How does a binder grip a surface where charge and grease lie side by side? The target is hemerythrin, and the site runs across helices and loops in which arginine, lysine and aspartate mingle with alanine, leucine and proline. Covering a nonpolar group is usually favorable, but covering a charge takes away its water, and something has to pay for that.

The target sequence is: MTEGHTVGTMPESNDVVLLLRKQHGQIRDLLDQVADGPADRRRESFERLTHLLVVHETAEQEIDHTYLRRSGGDGERVAARRTAEEDDATRALDALVAMDPDDAGFAERFRALRRDLLDHAAAEEDEEFPLLHDMAGPAALQAMAKATRAAEMLAPTRPHPGLDSVPKKAAAGPLAGLADRTRDAVRAVREHLP

The binder is an antibody Fv, which starts as: VH: EVQLVESGGGLVQPGGSLRLSCAASGFDLEDTNIHWVRQAPGKGLEWVGLILVEVDFTIYDPKFQDRATISADNSKNTAYLQMNSLRAEDTAVYYCARLGDDGLDYWGQGTLVTVSS VL: DIQMTQSPSSLSASVGDRVTITCRASRDLYYLLNWYQQKPGKAPKVLIYYADNLQEGVPSRFSGSGSGTDYTLTISSLQPEDFATYYCLQMMKFPYTFGQGTKVEIK

Modelled complex:
């Protein structure tokens, strides 16, 4: 008889595709909170979104896209496209971090970023994640989930106050530090993957 | 009450091995990151490595990579540091510490390892 | 590895003095720096995390500031219990590295 396993395979976040879909849900919720939530909470929601987005995209690029590129063919093409979209989104996000969230220009630029991020997430879910799932066996998907989770645990646990006080910390871009920290963590984890 | 207690220190001959324990109480070890830090007598603090207990993943200072192993046993709520090929320069107090809000917020009392002929 | 240099290595001060300790890193830390206090025979205790966040239970006379490669711990009015050794720790890149320490002594 069966050993209790189901065909749907992975209802928990021990498969990297499931973990990434869960993070997409959190990102969508935060995007809505920034766009449509209370104005007096917008800065806080934007800081949480920025943190999650940078950690999520950095881990994807270093783990999932690296795996797809090593597989060649469609994997390399899909990874390259998604990375280009993520780089564009990061530049747009950097510009928004420098703005007052209550400025009318912020709202317009944020709506454009939100559309691009939602389209990007949909493209990942429709094209990248099925391809990753088909190319990687269950053990590889679990290893990538472990590495992605480790990267999250090594990232700062909350945004630095400087993200909401940019002029005070008007240094070399607050996103660069978070991205570099996350990348260092991910590369340390990746060196221990098979 | 959050507490960490190191044990397993003592006198070891050069070339020997030792396993240190870090027993946690007041929180689940699986929910956190455990770091090992040492301090030679009269010297400063030196980071040895960490374990992400949830995912059983470890990172070391390269100086220790070939001869240190950090592990955890969730059933005992305890983390471990195994050190091999010990030298006189490894004489130190060894601390374990928990990662809180981006800082090591709880430390054990330390356990002394003395490497001497 | 990121090198961390604390200044001064030691200082003598009186109760009530304003004390400033600096930590310089060999590269940008992006606020990923902590400050620790250690008294003789005791484990270190975190004072400041993420450059300028005061740990719960730490007196408000302690503060952190700085950015980039230069960070500062300030004790606004030194108290008798503040005579200790202070360390910075960078948590930007592995391996994590401490400064060499600053010993604060009674004058």
């Amino acid at each position: 008889m069966t050993e209790g396993h189901t065909v749907g395979t992975m209802p928990e976040s021990n498969d990297v595709v499931l973990l990434l879909r869960k993070q997409h849900g959190q990102i969508r919720d935060l995007l809505d909170q920034v766009a449509d939530g209370p104005a007096d909470r917008r800065r806080e929601s934007f800081e949480r979104l920025t943190h999650l987005l940078v950690v999520h995209e950095t881990a994807e690029q270093e783990i999932d896209h690296t795996y797809l590129r090593r597989s060649g063919g469609d994997g390399e093409r899909v990874a390259a496209r998604r990375t280009a979209e993520e780089d564009d989104a990061t530049r747009a996000l950097d510009a928004l971090v420098a703005m007052d969230p209550d400025d009318a220009g912020f709202a317009e630029r944020f709506r454009a970023l939100r559309r691009d991020l939602l389209d990007h997430a949909a493209a990942e879910e429709d094209e990248e994640f099925p391809l990753l799932h088909d190319m990687a066996g269950p053990a590889a998907l679990q290893a990538m989930a472990k590495a992605t989770r480790a990267a999250e645990m090594l990232a700062p646990t909350r945004p630095h106050p400087g993200l909401d006080s940019v002029p005070k910390k008007a240094a070399a871009g607050p996103l660069a530090g978070l991205a570099d920290r996350t990348r260092d963590a991910v590369r340390a984890v990746r060196e221990h993957l098979p | 009450e959050v507490q960490l207690v190191e044990s397993g220190g003592g006198l070891v001959q050069p070339g020997g091995s030792l396993r240190l324990s870090c027993a946690a109480s007041g929180f689940d070890l699986e929910d956190t990151n455990i770091h090992w830090v040492r301090q030679a007598p009269g010297k400063g603090l030196e980071w040895v490595g960490l374990i992400l207990v949830e995912v059983d993943f470890t990172i070391y200072d390269p100086k220790f990579q070939d001869r240190a192993t950090i592990s955890a046993d969730n059933s005992k709520n305890t983390a471990y540091l195994q050190m091999n090929s010990l030298r006189a320069e490894d004489t130190a107090v060894y601390y374990c510490a928990r990662l809180g809000d981006d800082g090591l917020d709880y430390w054990g009392q330390g356990t002394l390892v003395t490497v001497s002929s | 590895d990121i090198q961390m240099t604390q200044s001064p290595s030691s200082l003598s001060a009186s109760v009530g003095d304003r004390v400033t300790i600096t930590c310089r890193a060999s590269r940008d830390l992006y606020y990923l720096l902590n400050w620790y206090q250690q008294k003789p025979g005791k484990a270190p205790k975190v004072l400041i995390y993420y450059a300028d966040n005061l740990q719960e239970g730490v007196p408000s006379r302690f503060s952190g500031s700085g950015s980039g490669t230069d960070y500062t711990l300030t004790i606004s009015s030194l108290q008798p219990e503040d005579f200790a050794t202070y360390y910075c720790l960078q948590m930007m890149k592995f391996p994590y590295t401490f400064g060499q320490g600053t010993k604060v002594e009674i004058k």

H: marks the heavy chain and L: the light chain, and residues without a prefix belong to the target. Numbering is sequential along each chain and follows no antibody scheme. All structures and binding outcomes here are computed, not measured. Each trial is compared with the parent sequence, meaning the best design so far.

Trial 1 changes H:Leu50 to Phe and L:Tyr30 to Arg. Is this variant expected to be worse at binding than the parent sequence?

Prediction: Yes, worse. H:Leu50, in CDR-H2, rests against Leu154, whereas the phenylalanine finds no lasting partner. In CDR-L1, the tyrosine's ring on Ala176 and Gly177 gives way to an arginine salt bridge with Asp184. The binder shifts, and H:Leu52 also loses Leu154. The new charge pair apparently cannot repay the lost nonpolar contact, and neither change is kept.

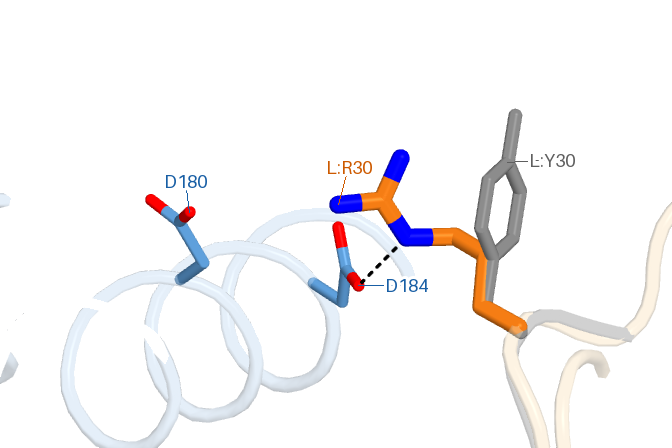
L:Tyr30 to Arg near Asp180 and Asp184, with the old binder laid onto the new pose, the old side chain gray, the new one orange and target residues blue. Only one of the repeated predictions is pictured each time, with dashes for its possible hydrogen bonds; the text goes by what most predictions agree on, which may be fewer bonds.

Trial 2 changes L:Tyr31 to Phe and L:Phe94 to Asp. Does the modelled variant lose affinity for the target?

Prediction: Yes, affinity is lost. L:Tyr31, in CDR-L1, leans on Lys169, but its replacement only grazes Pro174. L:Phe94, in CDR-L3, covers Leu154 and Ala185 while its backbone hydrogen-bonds to Asp184. Aspartate holds none of these contacts, and the binder moves. A carboxylate seems a poor match for a nonpolar patch beside another acid. The parent sequence stays.

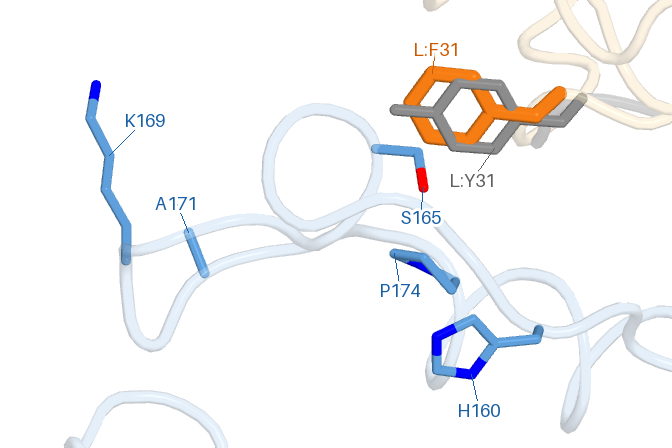
L:Tyr31 to Phe, with Lys169 and Pro174 among the target residues drawn.

Trial 3 changes H:Ile59 to Tyr and H:Asp102 to Leu. Is the variant predicted to bind more tightly than the parent sequence does?

Prediction: No, far less tightly. In the parent, H:Ile59 of CDR-H2 touches Ala188, and H:Asp102 of CDR-H3 lies against Pro156 and Thr157, hydrogen-bonding to the threonine's backbone and side chain. Leucine has no polar group to offer there, and tyrosine may crowd Ala188. The variant cannot be placed reliably on the target, so these remain guesses, and both changes are dropped.

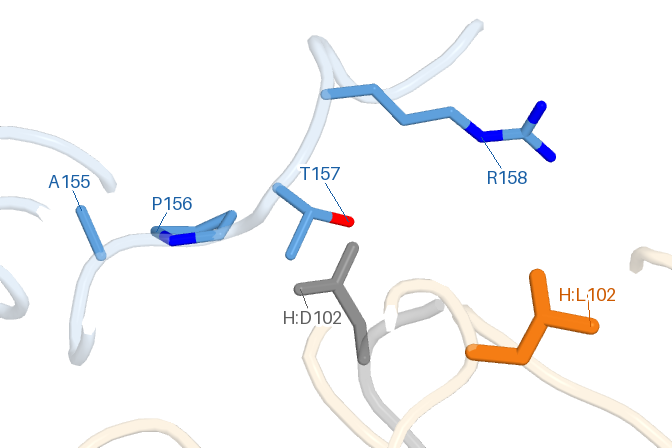
H:Asp102 to Leu beside Pro156 and Thr157, with the variant laid onto the parent's pose.

Trial 4 changes L:Tyr31 to Ser and L:Met92 to Gln. Would the binder be expected to bind better or worse?

Prediction: Neither, it should be similar. The small serine touches Pro161 instead of Lys169. In CDR-L3, methionine's packing against Asp180 and Arg181 becomes glutamine's hydrogen bonding to Asp180 and the backbone of Gly177, and the pose shifts. This looks like an even exchange of packing for polar contact, so the parent sequence stands.

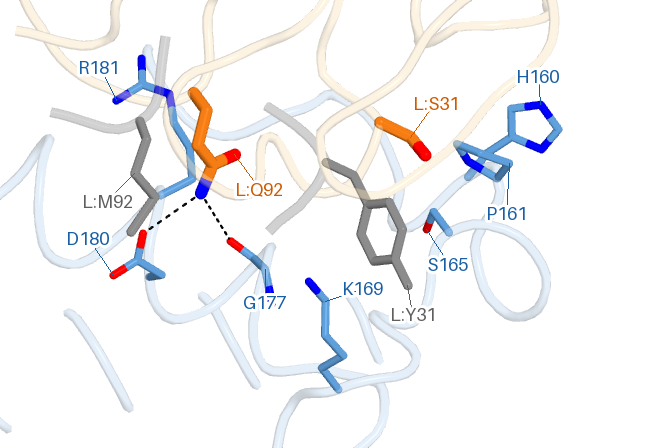
L:Met92 to Gln and L:Tyr31 to Ser, with Pro161, Lys169, Gly177, Asp180 and Arg181.

Trial 5 changes H:Leu50 to Phe and L:Phe94 to Leu. Is the variant worse at binding than the parent sequence in the model?

Prediction: Yes, far worse. Both original residues meet Leu154, one from each chain, and swapping their side chains leaves no dependable pose. The pair is just as hydrophobic as before, which suggests that shape matters around Leu154. Both positions have now featured in earlier losses, though never alone, and both stay as they were.

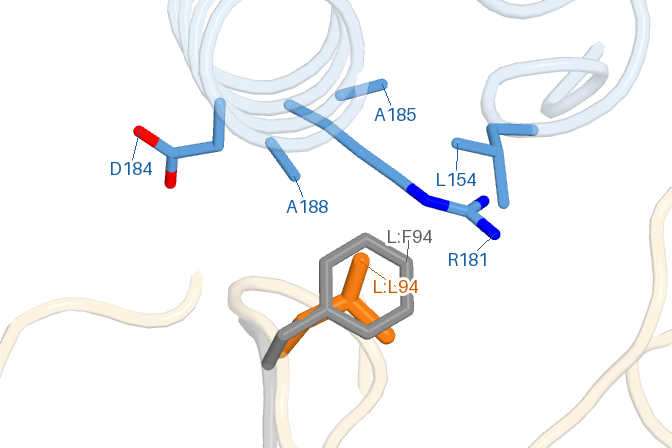
L:Phe94 to Leu, with Leu154, Asp184 and Ala185 among the residues shown.

Trial 6 changes H:Glu54 to Lys and L:Met92 to Asn. Does the variant lose predicted affinity?

Prediction: Yes, affinity is lost. H:Glu54, in CDR-H2, forms a salt bridge with Arg149 and packs against it and Met153. Lysine brings a like charge toward that arginine and merely brushes Met153. The asparagine hardly reaches Arg181, and perhaps it is too short for the hydrogen bonds that glutamine makes. Either change could contribute, and neither is retained.

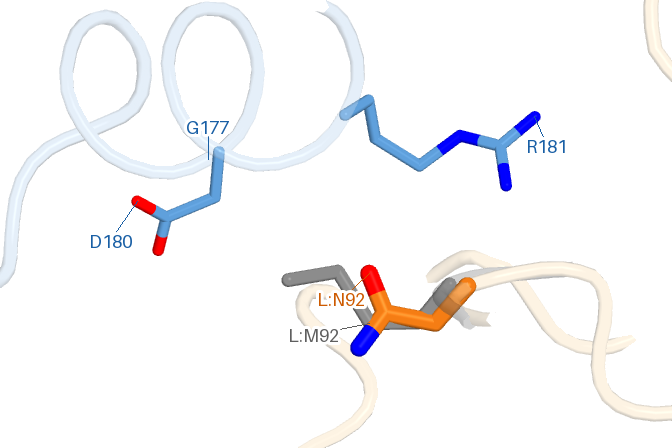
L:Met92 to Asn near Gly177, Asp180 and Arg181.

Trial 7 changes H:Leu52 to Ile and H:Glu54 to Tyr. Does the modelled variant bind more tightly than the parent sequence?

Prediction: No, much less tightly. At position 52 of CDR-H2, isoleucine touches Ala150, Met153 and Leu154 just as leucine does. Tyrosine still lies against Arg149 and Met153, but the salt bridge is gone. That missing charge pair is the most visible explanation, although isoleucine's different branching may also cost something. The parent sequence remains.

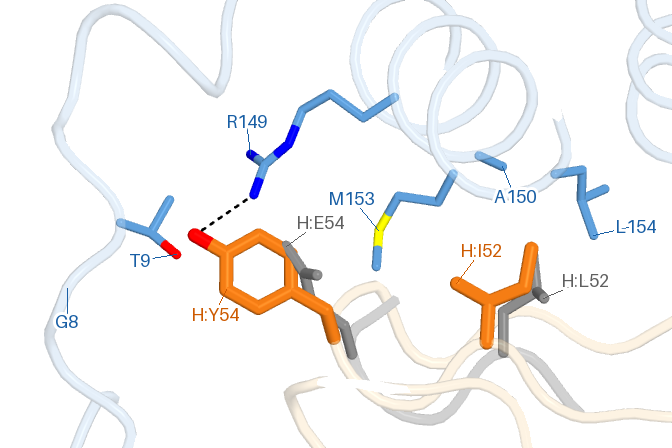
H:Glu54 to Tyr and H:Leu52 to Ile, with Arg149, Ala150, Met153 and Leu154.

Trial 8 changes H:Thr32 to Phe and L:Tyr96 to Trp. Would predicted binding be better or worse?

Prediction: Worse, apparently. H:Thr32, in CDR-H1, only skims Met153, and phenylalanine makes no steady contact. L:Tyr96, in CDR-L3, hydrogen-bonds to Arg181, while tryptophan lacks the hydroxyl and scarcely meets the arginine. H:Asp102 also loses its hydrogen bonds to Thr157. The added aromatic bulk seems no substitute for these polar links, and it is not carried forward.

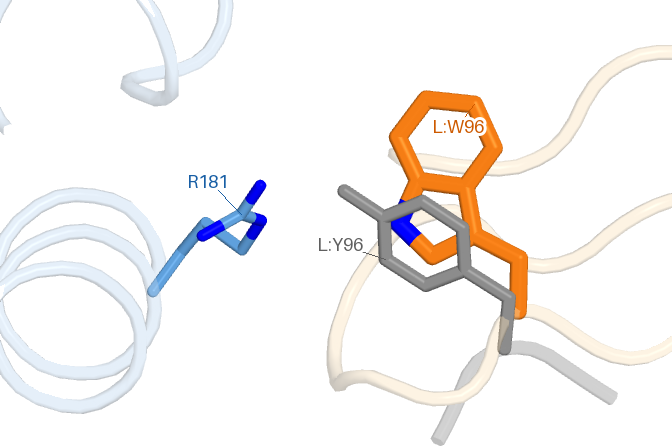
L:Tyr96 to Trp beside Arg181.

Trial 9 changes H:Thr32 to Asp and L:Tyr31 to Phe. Is the variant expected to be worse at binding than the parent sequence?

Prediction: No, they are comparable. The aspartate stays at the fringe of Met153, and the phenylalanine leaves Lys169 for Pro161, Gly162 and Val166. In CDR-H3, H:Asp101 takes over the backbone of Thr157 from H:Asp102. The parent sequence is unchanged, but we learn something: since L:Phe31 is tolerated here, L:Phe94 to Asp becomes the likelier cause of the loss in trial 2.

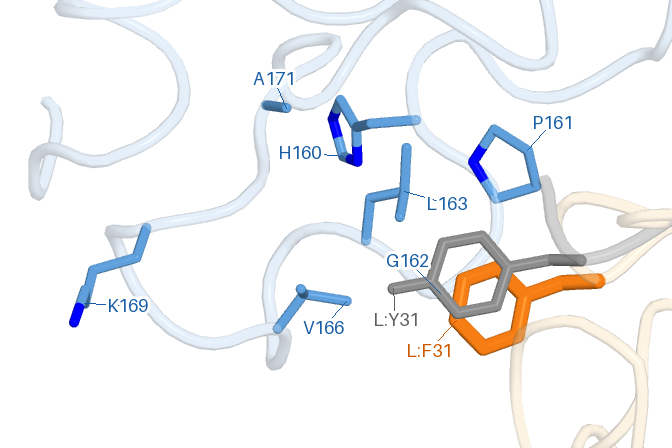
L:Tyr31 to Phe, with Pro161, Gly162, Val166 and Lys169.

Trial 10 changes L:Leu32 to Met and L:Met91 to Phe. Does the variant lose affinity in the model?

Prediction: No, it gains affinity. In CDR-L1, methionine keeps leucine's contacts with Pro156 and Arg181 and also reaches Gly177, plausibly because it is longer and more flexible. Position 91, in CDR-L3, hydrogen-bonds to Arg181 through its backbone both before and after, so the contacts reveal no role for the new ring. H:Asp101 now bonds to the backbone and side chain of Thr157, though a similar handover brings no gain in trial 9. Credit cannot be divided, and both changes enter the parent sequence.

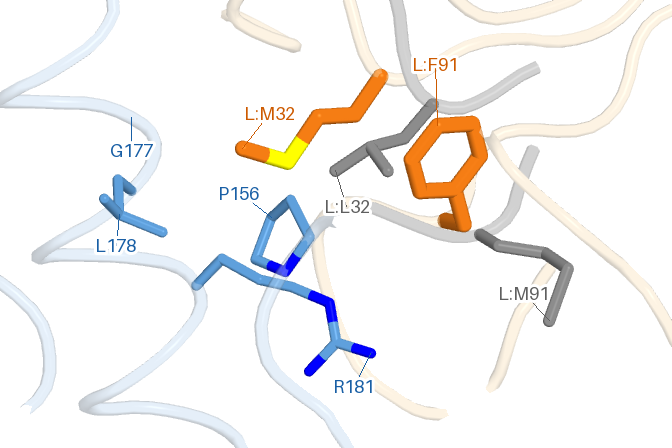
L:Leu32 to Met and L:Met91 to Phe, with Pro156, Gly177, Leu178 and Arg181.

Trial 11 changes H:Leu52 to Trp and L:Phe94 to His. Is the variant predicted to bind more tightly than the parent sequence does?

Prediction: No, far less tightly. H:Leu52 fits against Ala150, Met153 and Leu154, and L:Phe94 now covers Leu154, Arg181 and Ala185. Tryptophan may be too large for the first spot and histidine too polar for the second. With no trustworthy pose to inspect, we cannot tell which matters more. Both are discarded.

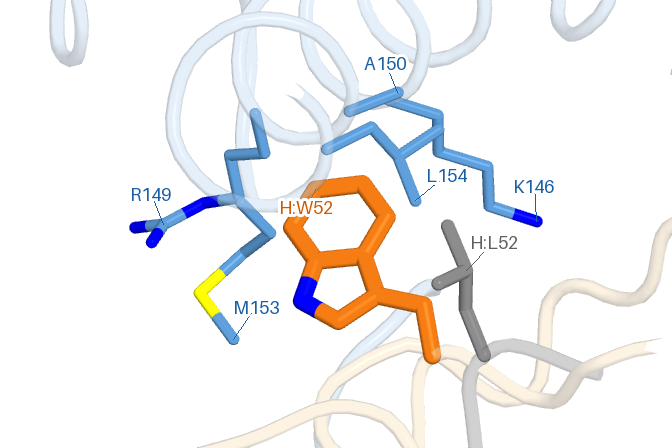
H:Leu52 to Trp, with Ala150, Met153 and Leu154 among the residues drawn.

Trial 12 changes H:Glu54 to Trp and L:Tyr96 to Gln. Would the modelled binder bind better or worse?

Prediction: Much worse, apparently. Tryptophan gives up Arg149 and lies against Val7, Gly8 and Met153. Glutamine, though polar, barely reaches Arg181 and fails to replace tyrosine's hydrogen bond. The binder shifts, and the salt bridge from L:Lys93 to Asp184 breaks as well. Removing a polar partner from each arginine probably accounts for the damage, and the parent sequence holds.

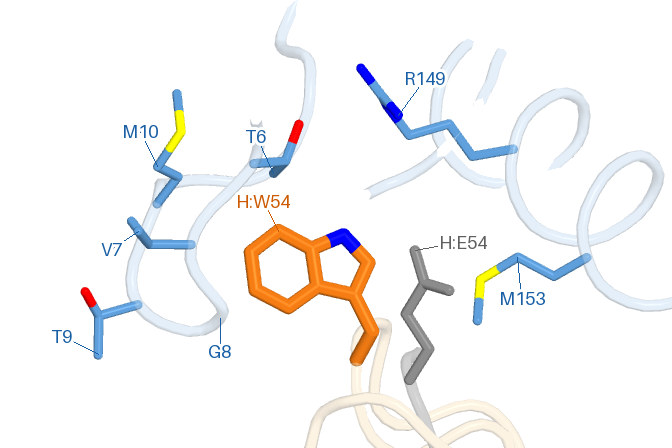
H:Glu54 to Trp, with Val7, Gly8, Arg149 and Met153.

Trial 13 changes H:Leu52 to Trp and H:Asp101 to Asn. Is the variant computed to be worse at binding than the parent sequence?

Prediction: Yes, far worse. H:Asp101 sits against Pro156 and hydrogen-bonds to Thr157, and asparagine keeps its size but removes its charge. Again no credible pose emerges. Tryptophan at H:52 has now given this result alongside different partners, which points to crowding around Ala150, Met153 and Leu154 without clearing the asparagine. Neither change survives.

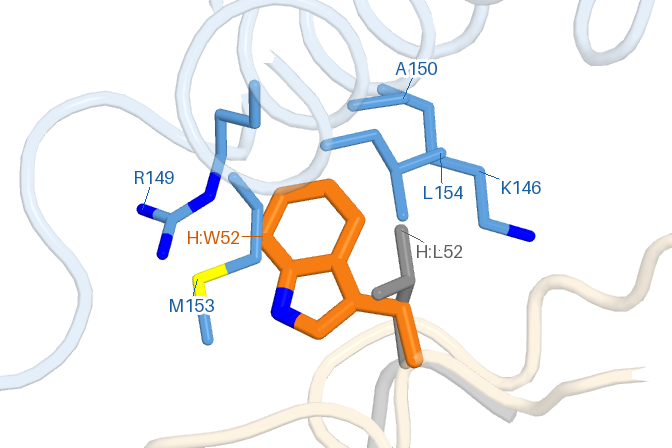
H:Leu52 to Trp, shown with Lys146, Arg149, Ala150, Met153 and Leu154.

Trial 14 changes H:Val55 to Ile and H:Phe57 to Val. Does the variant lose predicted affinity?

Prediction: No, it gains a great deal. Both positions lie in CDR-H2. Where H:Val55 touches only Arg149, isoleucine also reaches Ala150 and Met153, and its backbone hydrogen-bonds to Lys146. H:Phe57 lies on Ala188, Val189 and His192, whereas the smaller valine sits between Lys146 and Val189. H:Ile59 gains Val189, L:Phe94 gains Ala188, and H:Glu54 keeps its salt bridge despite losing its packing on Arg149. Trimming one side chain while extending its neighbor may let the loop seat more snugly. The pair is carried forward together.

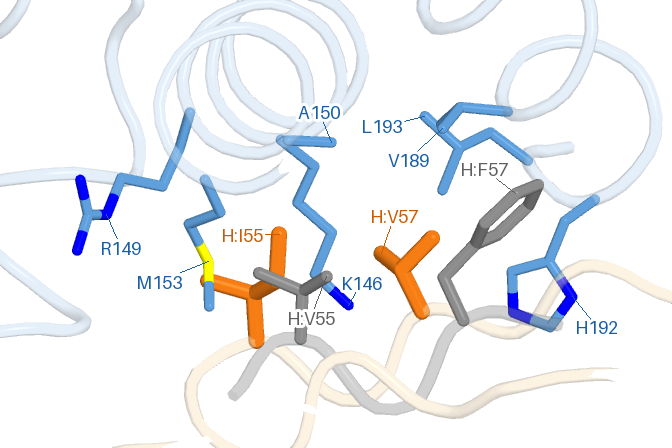
H:Val55 to Ile and H:Phe57 to Val, with Lys146, Arg149, Ala150, Met153, Val189 and His192.

Trial 15 changes H:Leu50 to Ile and L:Tyr50 to Phe. Is the variant expected to bind more tightly than the parent sequence does?

Prediction: No, about as tightly. H:Leu50 by now only brushes Leu154, and isoleucine does the same. In CDR-L2, L:Tyr50 lies against Pro156 and Arg158, and phenylalanine keeps only the proline. The hydroxyl appears to add little, and the parent sequence is retained.

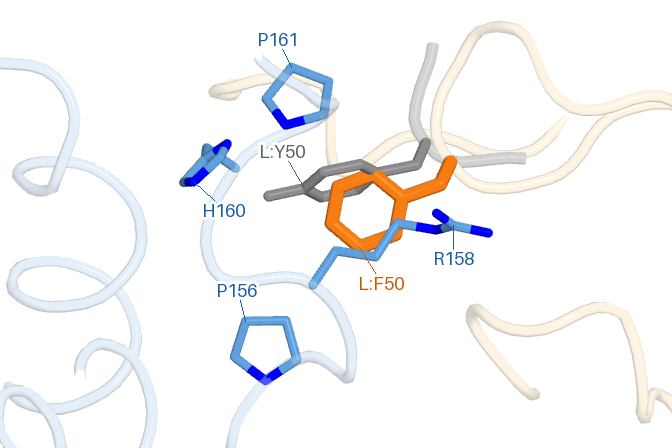
L:Tyr50 to Phe near Pro156 and Arg158.

The best design is therefore the variant from trial 14, carrying L:Leu32 to Met, L:Met91 to Phe, H:Val55 to Ile and H:Phe57 to Val. Its interface is modelled with confidence, and it is predicted to bind far better than the starting design.

Its sequence is: VH: EVQLVESGGGLVQPGGSLRLSCAASGFDLEDTNIHWVRQAPGKGLEWVGLILVEIDVTIYDPKFQDRATISADNSKNTAYLQMNSLRAEDTAVYYCARLGDDGLDYWGQGTLVTVSS VL: DIQMTQSPSSLSASVGDRVTITCRASRDLYYMLNWYQQKPGKAPKVLIYYADNLQEGVPSRFSGSGSGTDYTLTISSLQPEDFATYYCLQFMKFPYTFGQGTKVEIK

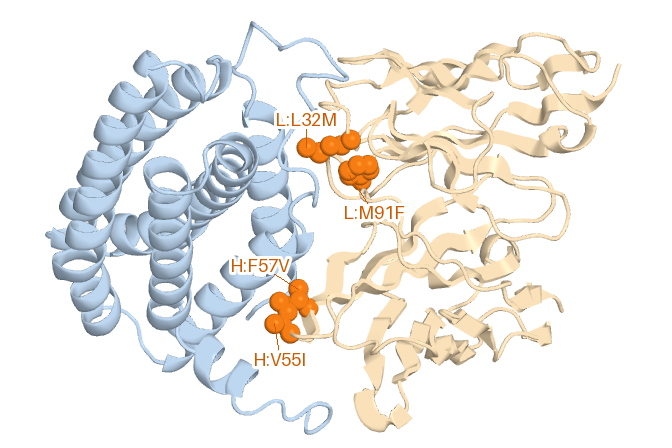
The whole final complex, with the target pale blue, the binder pale orange and the side chains that differ from the start as orange spheres.

So what does this target want from a binder? Since every trial pairs its changes, advice on any one position is an inference. The predictions favor compact aliphatic side chains in CDR-H2, with H:Leu52, H:Ile55, H:Val57 and H:Ile59 covering the surface from Lys146 to Leu154 and across to Ala188 and Val189. They favor a phenylalanine ring at L:94 over Leu154 and Ala185, and L:Met32, together with L:Phe91, near Pro156 and Arg181.

Around that packing they favor well-placed polar partners: glutamate at H:54 for Arg149, tyrosine at L:96 for Arg181, lysine at L:93 for Asp184, and a CDR-H3 aspartate for Thr157. L:31 looks tolerant, as do conservative changes at H:50 and L:50. The predictions disfavor large aromatics at H:50 and H:52, replacing the ring at L:94, and taking away the polar partner of either arginine, even when new packing comes in exchange.